Mutating a nanobody against an Enterococcus restriction endonuclease

The target was a restriction endonuclease from Enterococcus, or possibly one domain of it.

Target sequence: MPKGIKKSDFKRFAKYYDPEVFVEAGRIIRQRAQSYDDLEYTERAEKIAELFGTFKNPDKETVLTPWRVVNLQLSKTIGGLRYFDENFENTTLNGQDSITWVDTEITKEVFKPNTKILEINSKTGLYPLYVASSLFYQKRNKLNDDRAGRFSKIDEDEIIQEVLKENIYVIAKTPMAKTITQRTLAGYKNWTTNILYVEEINQKLKSNLTETIEEIQKVLWY

Starting nanobody sequence, numbered sequentially: QVQLQESGGGSVQPGGSLTLSCAASGYTLSYFIMGWFRQAPGKENEGVAAISPDGSDTTYADSVKGRFTISRDNAKDTVYLRMNSLKPEDTAIYYCASILGIGGLIILDIYWGQGTQVTVSS

Predicted structure:
Amino acid sequence: MPKGIKKSDFKRFAKYYDPEVFVEAGRIIRQRAQSYDDLEYTERAEKIAELFGTFKNPDKETVLTPWRVVNLQLSKTIGGLRYFDENFENTTLNGQDSITWVDTEITKEVFKPNTKILEINSKTGLYPLYVASSLFYQKRNKLNDDRAGRFSKIDEDEIIQEVLKENIYVIAKTPMAKTITQRTLAGYKNWTTNILYVEEINQKLKSNLTETIEEIQKVLWY
Amino acid sequence: QVQLQESGGGSVQPGGSLTLSCAASGYTLSYFIMGWFRQAPGKENEGVAAISPDGSDTTYADSVKGRFTISRDNAKDTVYLRMNSLKPEDTAIYYCASILGIGGLIILDIYWGQGTQVTVSS
Repeated sequence: MPKGIKKSDFKRFAKYYDPEVFVEAGRIIRQRAQSYDDLEYTERAEKIAELFGTFKNPDKETVLTPWRVVNLQLSKTIGGLRYFDENFENTTLNGQDSITWVDTEITKEVFKPNTKILEINSKTGLYPLYVASSLFYQKRNKLNDDRAGRFSKIDEDEIIQEVLKENIYVIAKTPMAKTITQRTLAGYKNWTTNILYVEEINQKLKSNLTETIEEIQKVLWY
Repeated sequence: QVQLQESGGGSVQPGGSLTLSCAASGYTLSYFIMGWFRQAPGKENEGVAAISPDGSDTTYADSVKGRFTISRDNAKDTVYLRMNSLKPEDTAIYYCASILGIGGLIILDIYWGQGTQVTVSS
């Protein structure tokens, strides 16, 4: 099985245990992720989330992708910018549906301009990506209204930099997950983010939740 | 608009019992981690107890373990703190608080109630 794998077979058998195939796939994934850096942020969010889904599950036609799970959980609880149709069957990449803002009974309380969110034990940063893209969408729409449509890509980049700096906080599960989350949220841009790895975070949370959160807040604000 | 209202405070003698209630309006509590905090005169705010959104996990400060029990009724959007074997050191204003926690995501803005006084003295 590993021997005789051709380039034409790669699309079906990517992620099999051939080390040279994985090295080349990792390079291609990095190149594609970097190519998304200059996209409008809501479009980038969809593409980067789709890219990570194809990396994890080569054999899983019937298993929900991580991005579908995030959209299902968050759009039905906190609301925000949903990237799937009502039935969570199609994305904007594969269908005619637009990215849609969803309101729930708590959406207004969650998506305030000064909201601070924290993901603990982040692996890929898809949950904070959903929130960041939702906040970006709101702030860009307000800018568009305030300026009657007169704004640029530089203005959009300033909005998302502010969101990543002021609103989004992450404790990554491992040092590798810290790097992956940085690429998810900010790509290869040299933007300030609040992504940390805290050794033994699970142990600290179980022993004293309130004190641990206070210490995390102190560290994140340096 | 989210509002939390505590009730059930009062004065009791040492060894007595009280049950505090926290009722929510303007949203459904089933999405939220709920907690009780207290502040004694001249002291910092102290976490007392917390309960997960579905009620399956609870945590307590060491000073109250075995004496206090947190519970929730999501159908009534209400959280309770049953306090037994009360001591003078438990005298404080008790606050209910809510924190959104979904899929490892936490909203760091905490919603607080107005507080209810508990006084334990002979």

Nothing was measured in a lab; every structure and every effect was a computer prediction.

In round 1, with L100T/L105V/I106L in place, the binder was predicted to fall far short of the running best, then the starting design. In the binder's CDR3 loop, Leu100 had rested against target Ile78 and Ile106, and Leu105 against target Leu74 and Ile117. The binder's own Ile106 had touched target Ile120 and made a backbone hydrogen bond with target Leu118. The variant could not be placed reliably on the target. Shrinking two leucines may have cost nonpolar contact, but no single mutation could be blamed.

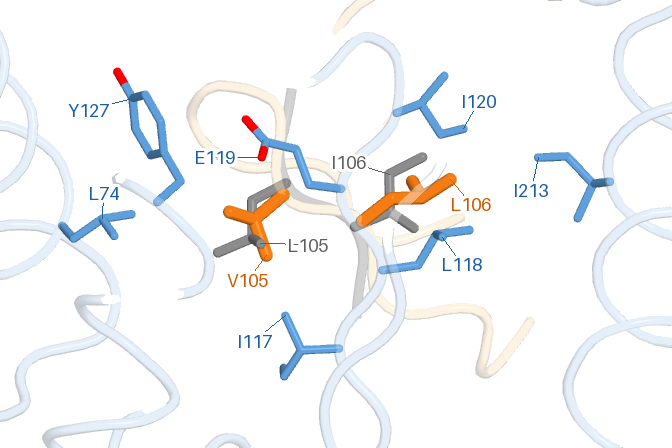
L105V and I106L are shown with old side chains in gray, new ones in orange, and target residues, including Leu74, Ile117, Leu118 and Ile120, in blue. Dashes in these pictures mark polar contacts in a single prediction; some don't hold up in repeat predictions, and the text doesn't count them.

The Y27E/G104S/I106P variant of round 2 was modelled as a far weaker binder than the running best. Binder Tyr27 had leaned on target Ile106, while binder Gly104 and Ile106 had paired, backbone to backbone, with target Ile120 and Leu118. No dependable complex emerged. Proline lacks the amide hydrogen used in such strand pairing, which made it a plausible culprit, though it was not tested alone.

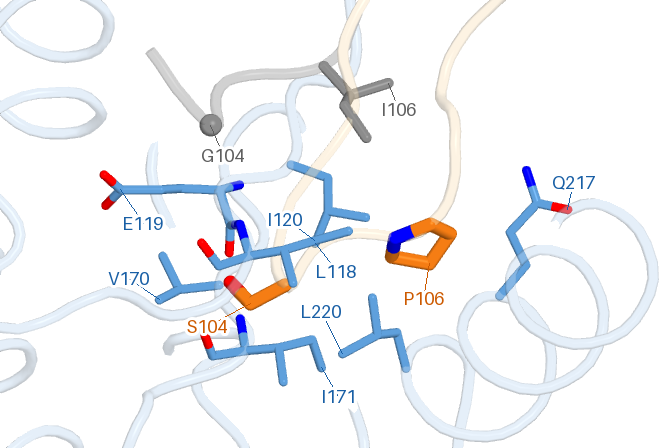
I106P and G104S are laid onto the earlier design's pose beside target Leu118, Glu119 and Ile120.

Against the running best, round 3's I106D was predicted to leave a much poorer binder. Its position on the target became uncertain. Aspartate is charged and a poor strand former, so it probably did not suit a site that paired with target Leu118 and lay beside the nonpolar target Ile120.

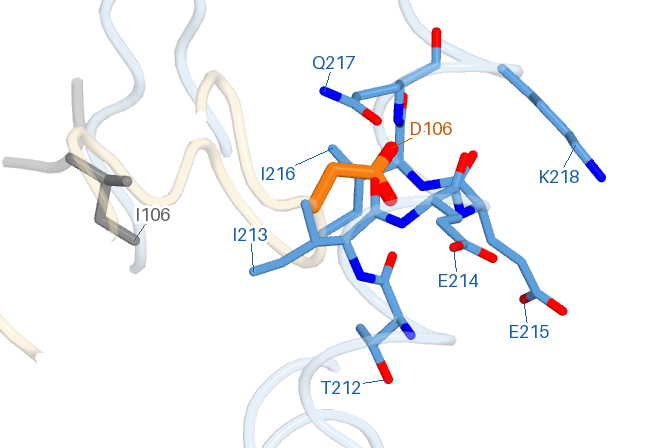
I106D is shown with the target stretch from Thr212 to Lys218.

In round 4, G104L/D109S/Y111R likely made the binder neither tighter nor looser than the running best, by prediction. Binder Leu104 kept glycine's backbone bond to target Ile120 and added packing against that residue and target Asn121. Binder Ser109, like the aspartate before it, only grazed the target. Binder Arg111 replaced a hydrogen bond to the backbone of target Glu109 with a salt bridge to that residue, but sat near the positive target Lys112. Gains and costs may have cancelled, and the mutations were not kept.

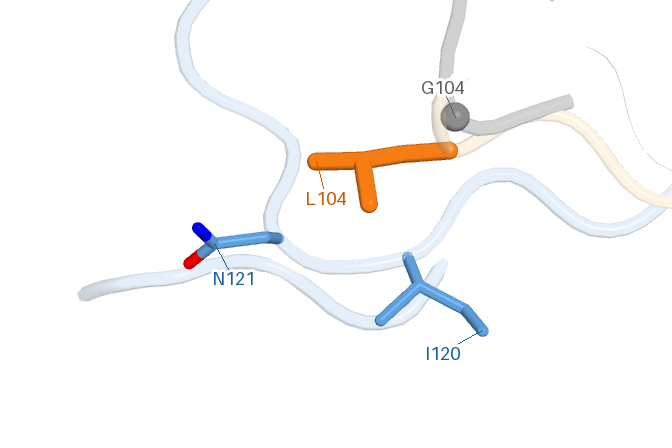
G104L is shown beside target Ile120 and Asn121.

Swapping in Y31N/L100A/D109N in round 5 was expected to give a much weaker binder of the target. Binder Tyr31 had lain against target Thr77, binder Leu100 had met two target isoleucines, and binder Asp109 had made only glancing contact. The variant had no trustworthy placement. Losing two large packing side chains seemed a likelier cause than losing the charge.

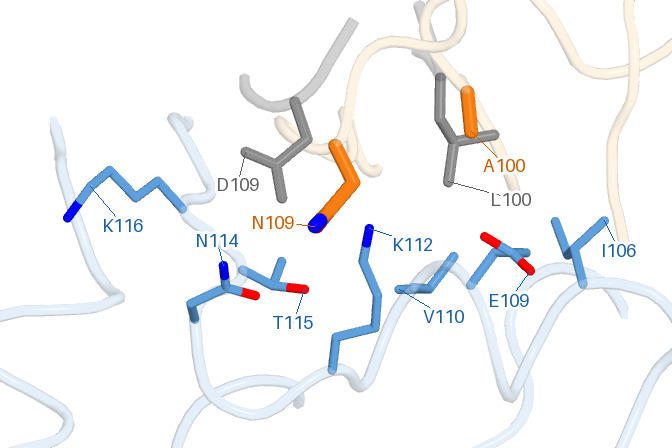
D109N and L100A are laid onto the earlier design's pose near target Ile106, Glu109 and Lys112.

With T28R/G104L/L108D in place in round 6, the modelled binder appeared to underperform the running best by a wide margin. Binder Thr28 had hydrogen-bonded to target Glu105. Binder Leu108 had paired with the backbone of target Lys116 and nestled against target Lys116 and Leu118. The new contacts could not be read with confidence. Since G104L had been tolerated in round 4, suspicion fell on the other two mutations.

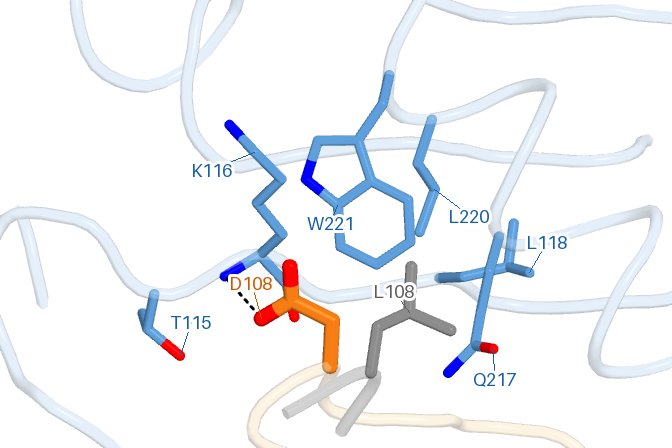
L108D is shown with target Lys116, Leu118, Leu220 and Trp221.

The Y31Q variant of round 7 was computed to be a weaker binder than the running best. It settled into no clear arrangement with the target. The binder's tyrosine ring had offered target Thr77 a broad, flat surface, which a flexible, polar glutamine presumably could not replace.

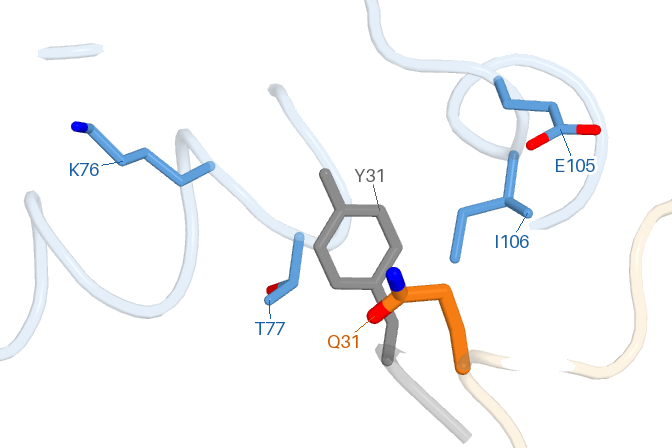
Y31Q is shown near target Lys76, Thr77, Glu105 and Ile106.

Against the running best, L108D alone was predicted in round 8 to leave a far poorer binder. Again the complex was uncertain, and this mutation was enough to produce a loss like that of round 6. The binder's leucine had covered target Leu118 and Lys116, whose side chain is hydrocarbon for most of its length. A short, charged aspartate probably fitted that surface badly, despite the lysine's opposite charge.

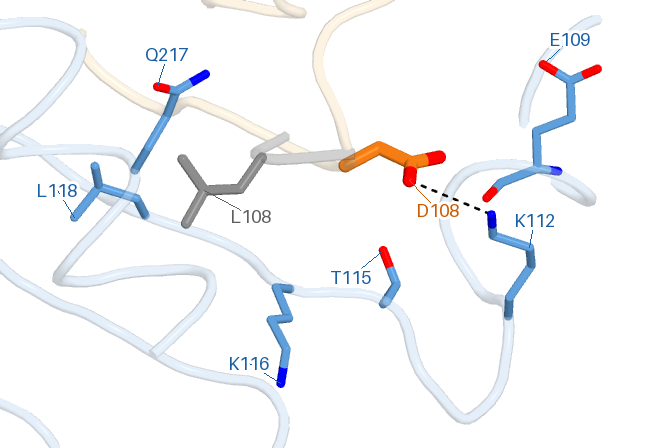
L108D is shown with target Lys112, Thr115, Lys116 and Leu118.

In round 9, L108S likely made the binder looser than the running best, though the predicted loss was smaller than with aspartate. Binder Ser108 kept the backbone pairing and packing with target Lys116 and added a hydrogen bond to its backbone, but no longer reached target Leu118. The extra polar bond apparently did not repay the lost nonpolar bulk.

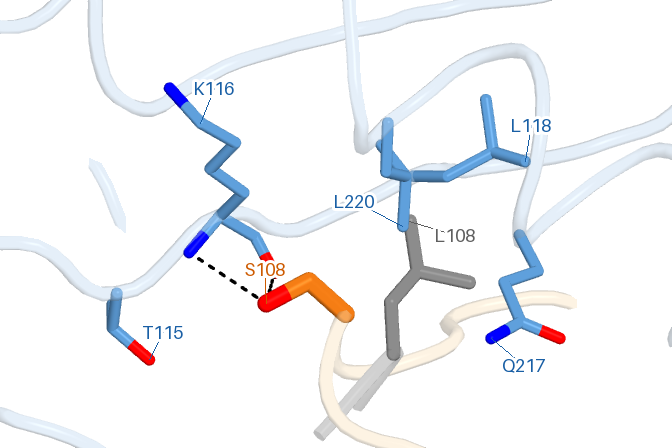
L108S is shown beside target Thr115, Lys116 and Leu118.

Swapping in Y31G/I102L/D109H in round 10 was expected to weaken binding to the target. Binder Tyr31 and Ile102 had both touched target Thr77, with the isoleucine also reaching target Leu74, while binder Asp109 had hardly engaged. No reliable structure showed what replaced these contacts. Removing the tyrosine might have sufficed, as in round 7, and the starting design remained the running best.

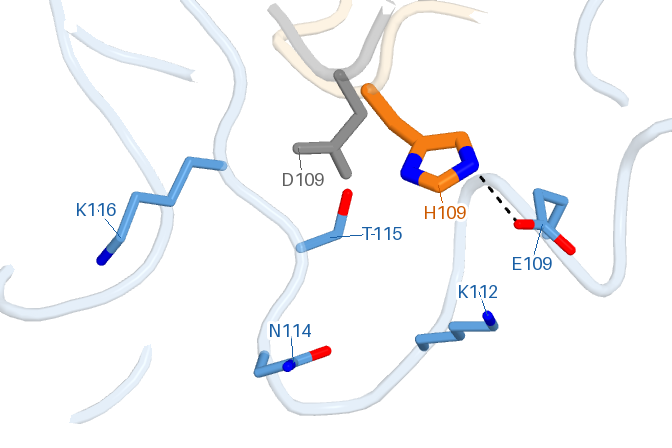
D109H is shown near target Glu109, Lys112 and Lys116.

With G103F in place in round 11, the binder was predicted to outbind the running best. Binder Gly103 had only brushed target Glu119 and Tyr127, whereas the phenylalanine lay against target Gln73 and Tyr127. Nearby, binder Leu105 gained contact with target Glu119, and binder Ile102 lost contact with target Leu74. The ring probably filled space beside the target's helices that glycine had left empty. G103F was carried forward.

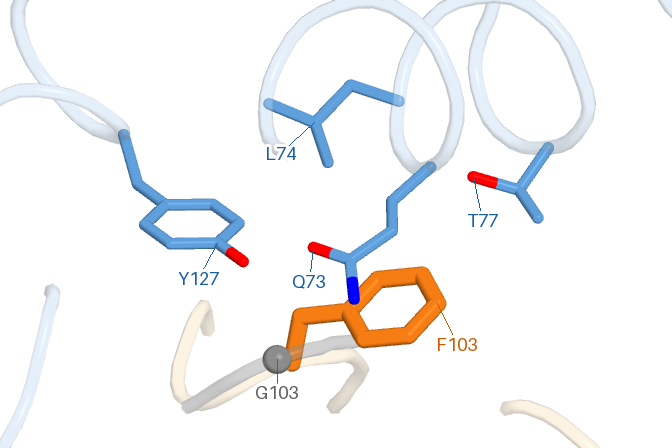
G103F is shown among target Gln73, Leu74, Thr77 and Tyr127.

The Y27I/L108V/Y111Q variant of round 12 was about level with the new running best in predicted binding. Binder Ile27 merely skimmed target Ile106, where tyrosine had packed, and binder Gln111 gave up the hydrogen bonds that tyrosine had by then made to target Glu109 and Lys112. Binder Val108 kept its hold on target Lys116 and traded target Leu118 for Ile216. This suggested that position 108 needed nonpolar character more than leucine itself, and that these two tyrosines were not essential. The mutations were set aside.

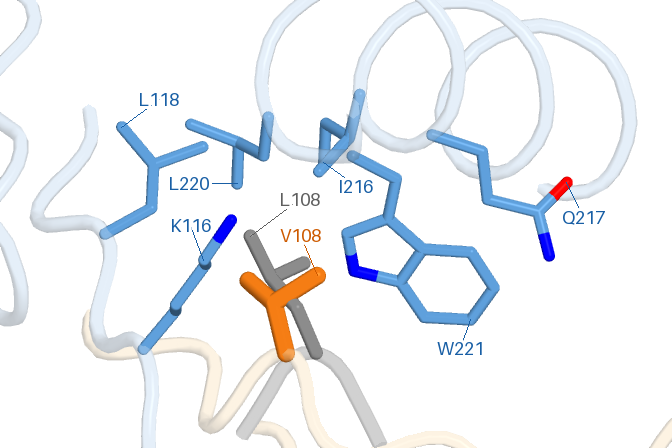
L108V is shown with target Lys116, Leu118 and Ile216.

Against the running best, round 13's M34S/I102V/G104S was predicted to yield a better binder. Binder Ser104 retained the backbone bond to target Ile120 and also touched and hydrogen-bonded to target Glu119, a natural partner for a hydroxyl. Binder Val102 met target Thr77 and Ile78, where isoleucine had met only the threonine. Binder position 34 had no consistent contact before or after. The whole binder also shifted, losing a hydrogen bond from its Thr28 to target Glu105 and bringing its Asp109 near the like-charged target Glu109. The credit could not be divided, and all three mutations were kept.

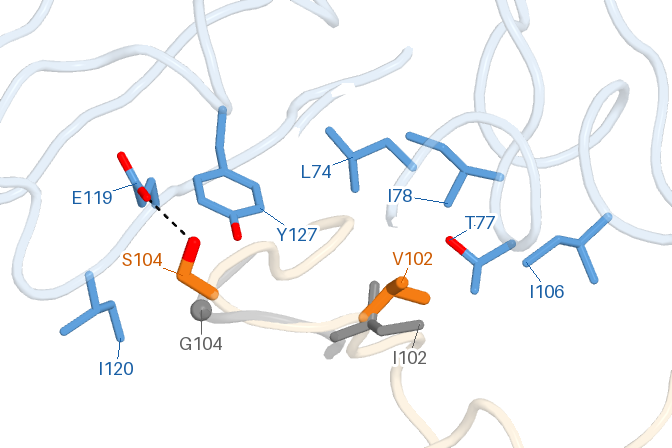
G104S and I102V are shown with target Thr77, Ile78, Glu119 and Ile120.

In round 14, I99R/L100I/I106L likely made the binder tighter than the running best, as modelled. Binder Ile99 had made no lasting contact, but the longer arginine hydrogen-bonded to the backbone of target Val219 and lay against target Val219 and Trp221. Arginine's flat, charged end often suits an aromatic neighbor. Binder Ile100 kept contact with target Ile106 and added target Glu109, while binder Leu106 kept the backbone bond to target Leu118 but lost the packing on target Ile120. Binder Phe37 and Thr59 newly reached target Trp221 and Tyr222, respectively. Engaging the target's C-terminal tail may have driven the gain, though no mutation was isolated. All three were kept.

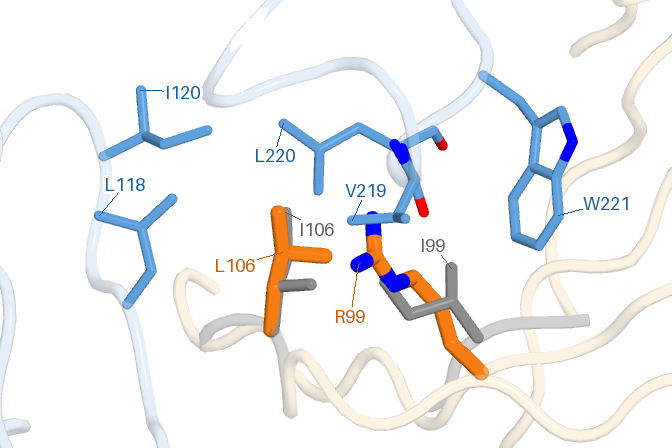
I106L and I99R are shown with target Leu118, Ile120, Val219 and Trp221.

The overall best design carried M34S/I99R/L100I/I102V/G103F/G104S/I106L. It was predicted to bind far better than the starting design, with moderate confidence in its modelled interface.

Final sequence: QVQLQESGGGSVQPGGSLTLSCAASGYTLSYFISGWFRQAPGKENEGVAAISPDGSDTTYADSVKGRFTISRDNAKDTVYLRMNSLKPEDTAIYYCASRIGVFSLLILDIYWGQGTQVTVSS

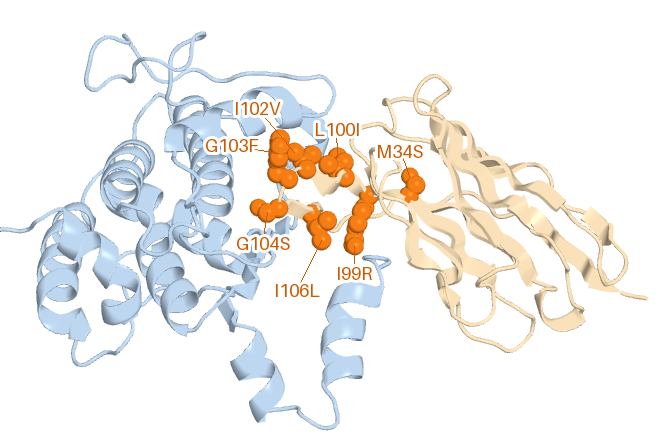
The whole final complex is shown with the target in pale blue, the binder in pale orange, and side chains that differ from the start as orange spheres.

The predictions favored a CDR3 that ran along the target's strand, with binder positions 104, 106 and 108 bonding to the backbones of target Ile120, Leu118 and Lys116. They favored nonpolar side chains along most of this stretch: isoleucine or leucine at 106, leucine or valine at 108, and binder Leu105 and Ile107 against target Ile117. Binder position 104 was more permissive, with serine offering a hydrogen bond to target Glu119.

Against the target's helices, they favored aromatic rings at binder positions 31 and 103, each supported by a single mutation. Support for branched nonpolar residues at binder positions 100 and 102, and for binder Arg99 reaching target Val219 and Trp221, came only from combined mutations. The changes to avoid were aspartate at binder position 106 or 108, serine at 108 and loss of the ring at 31, and, less certainly, proline at 106 and small side chains at 100.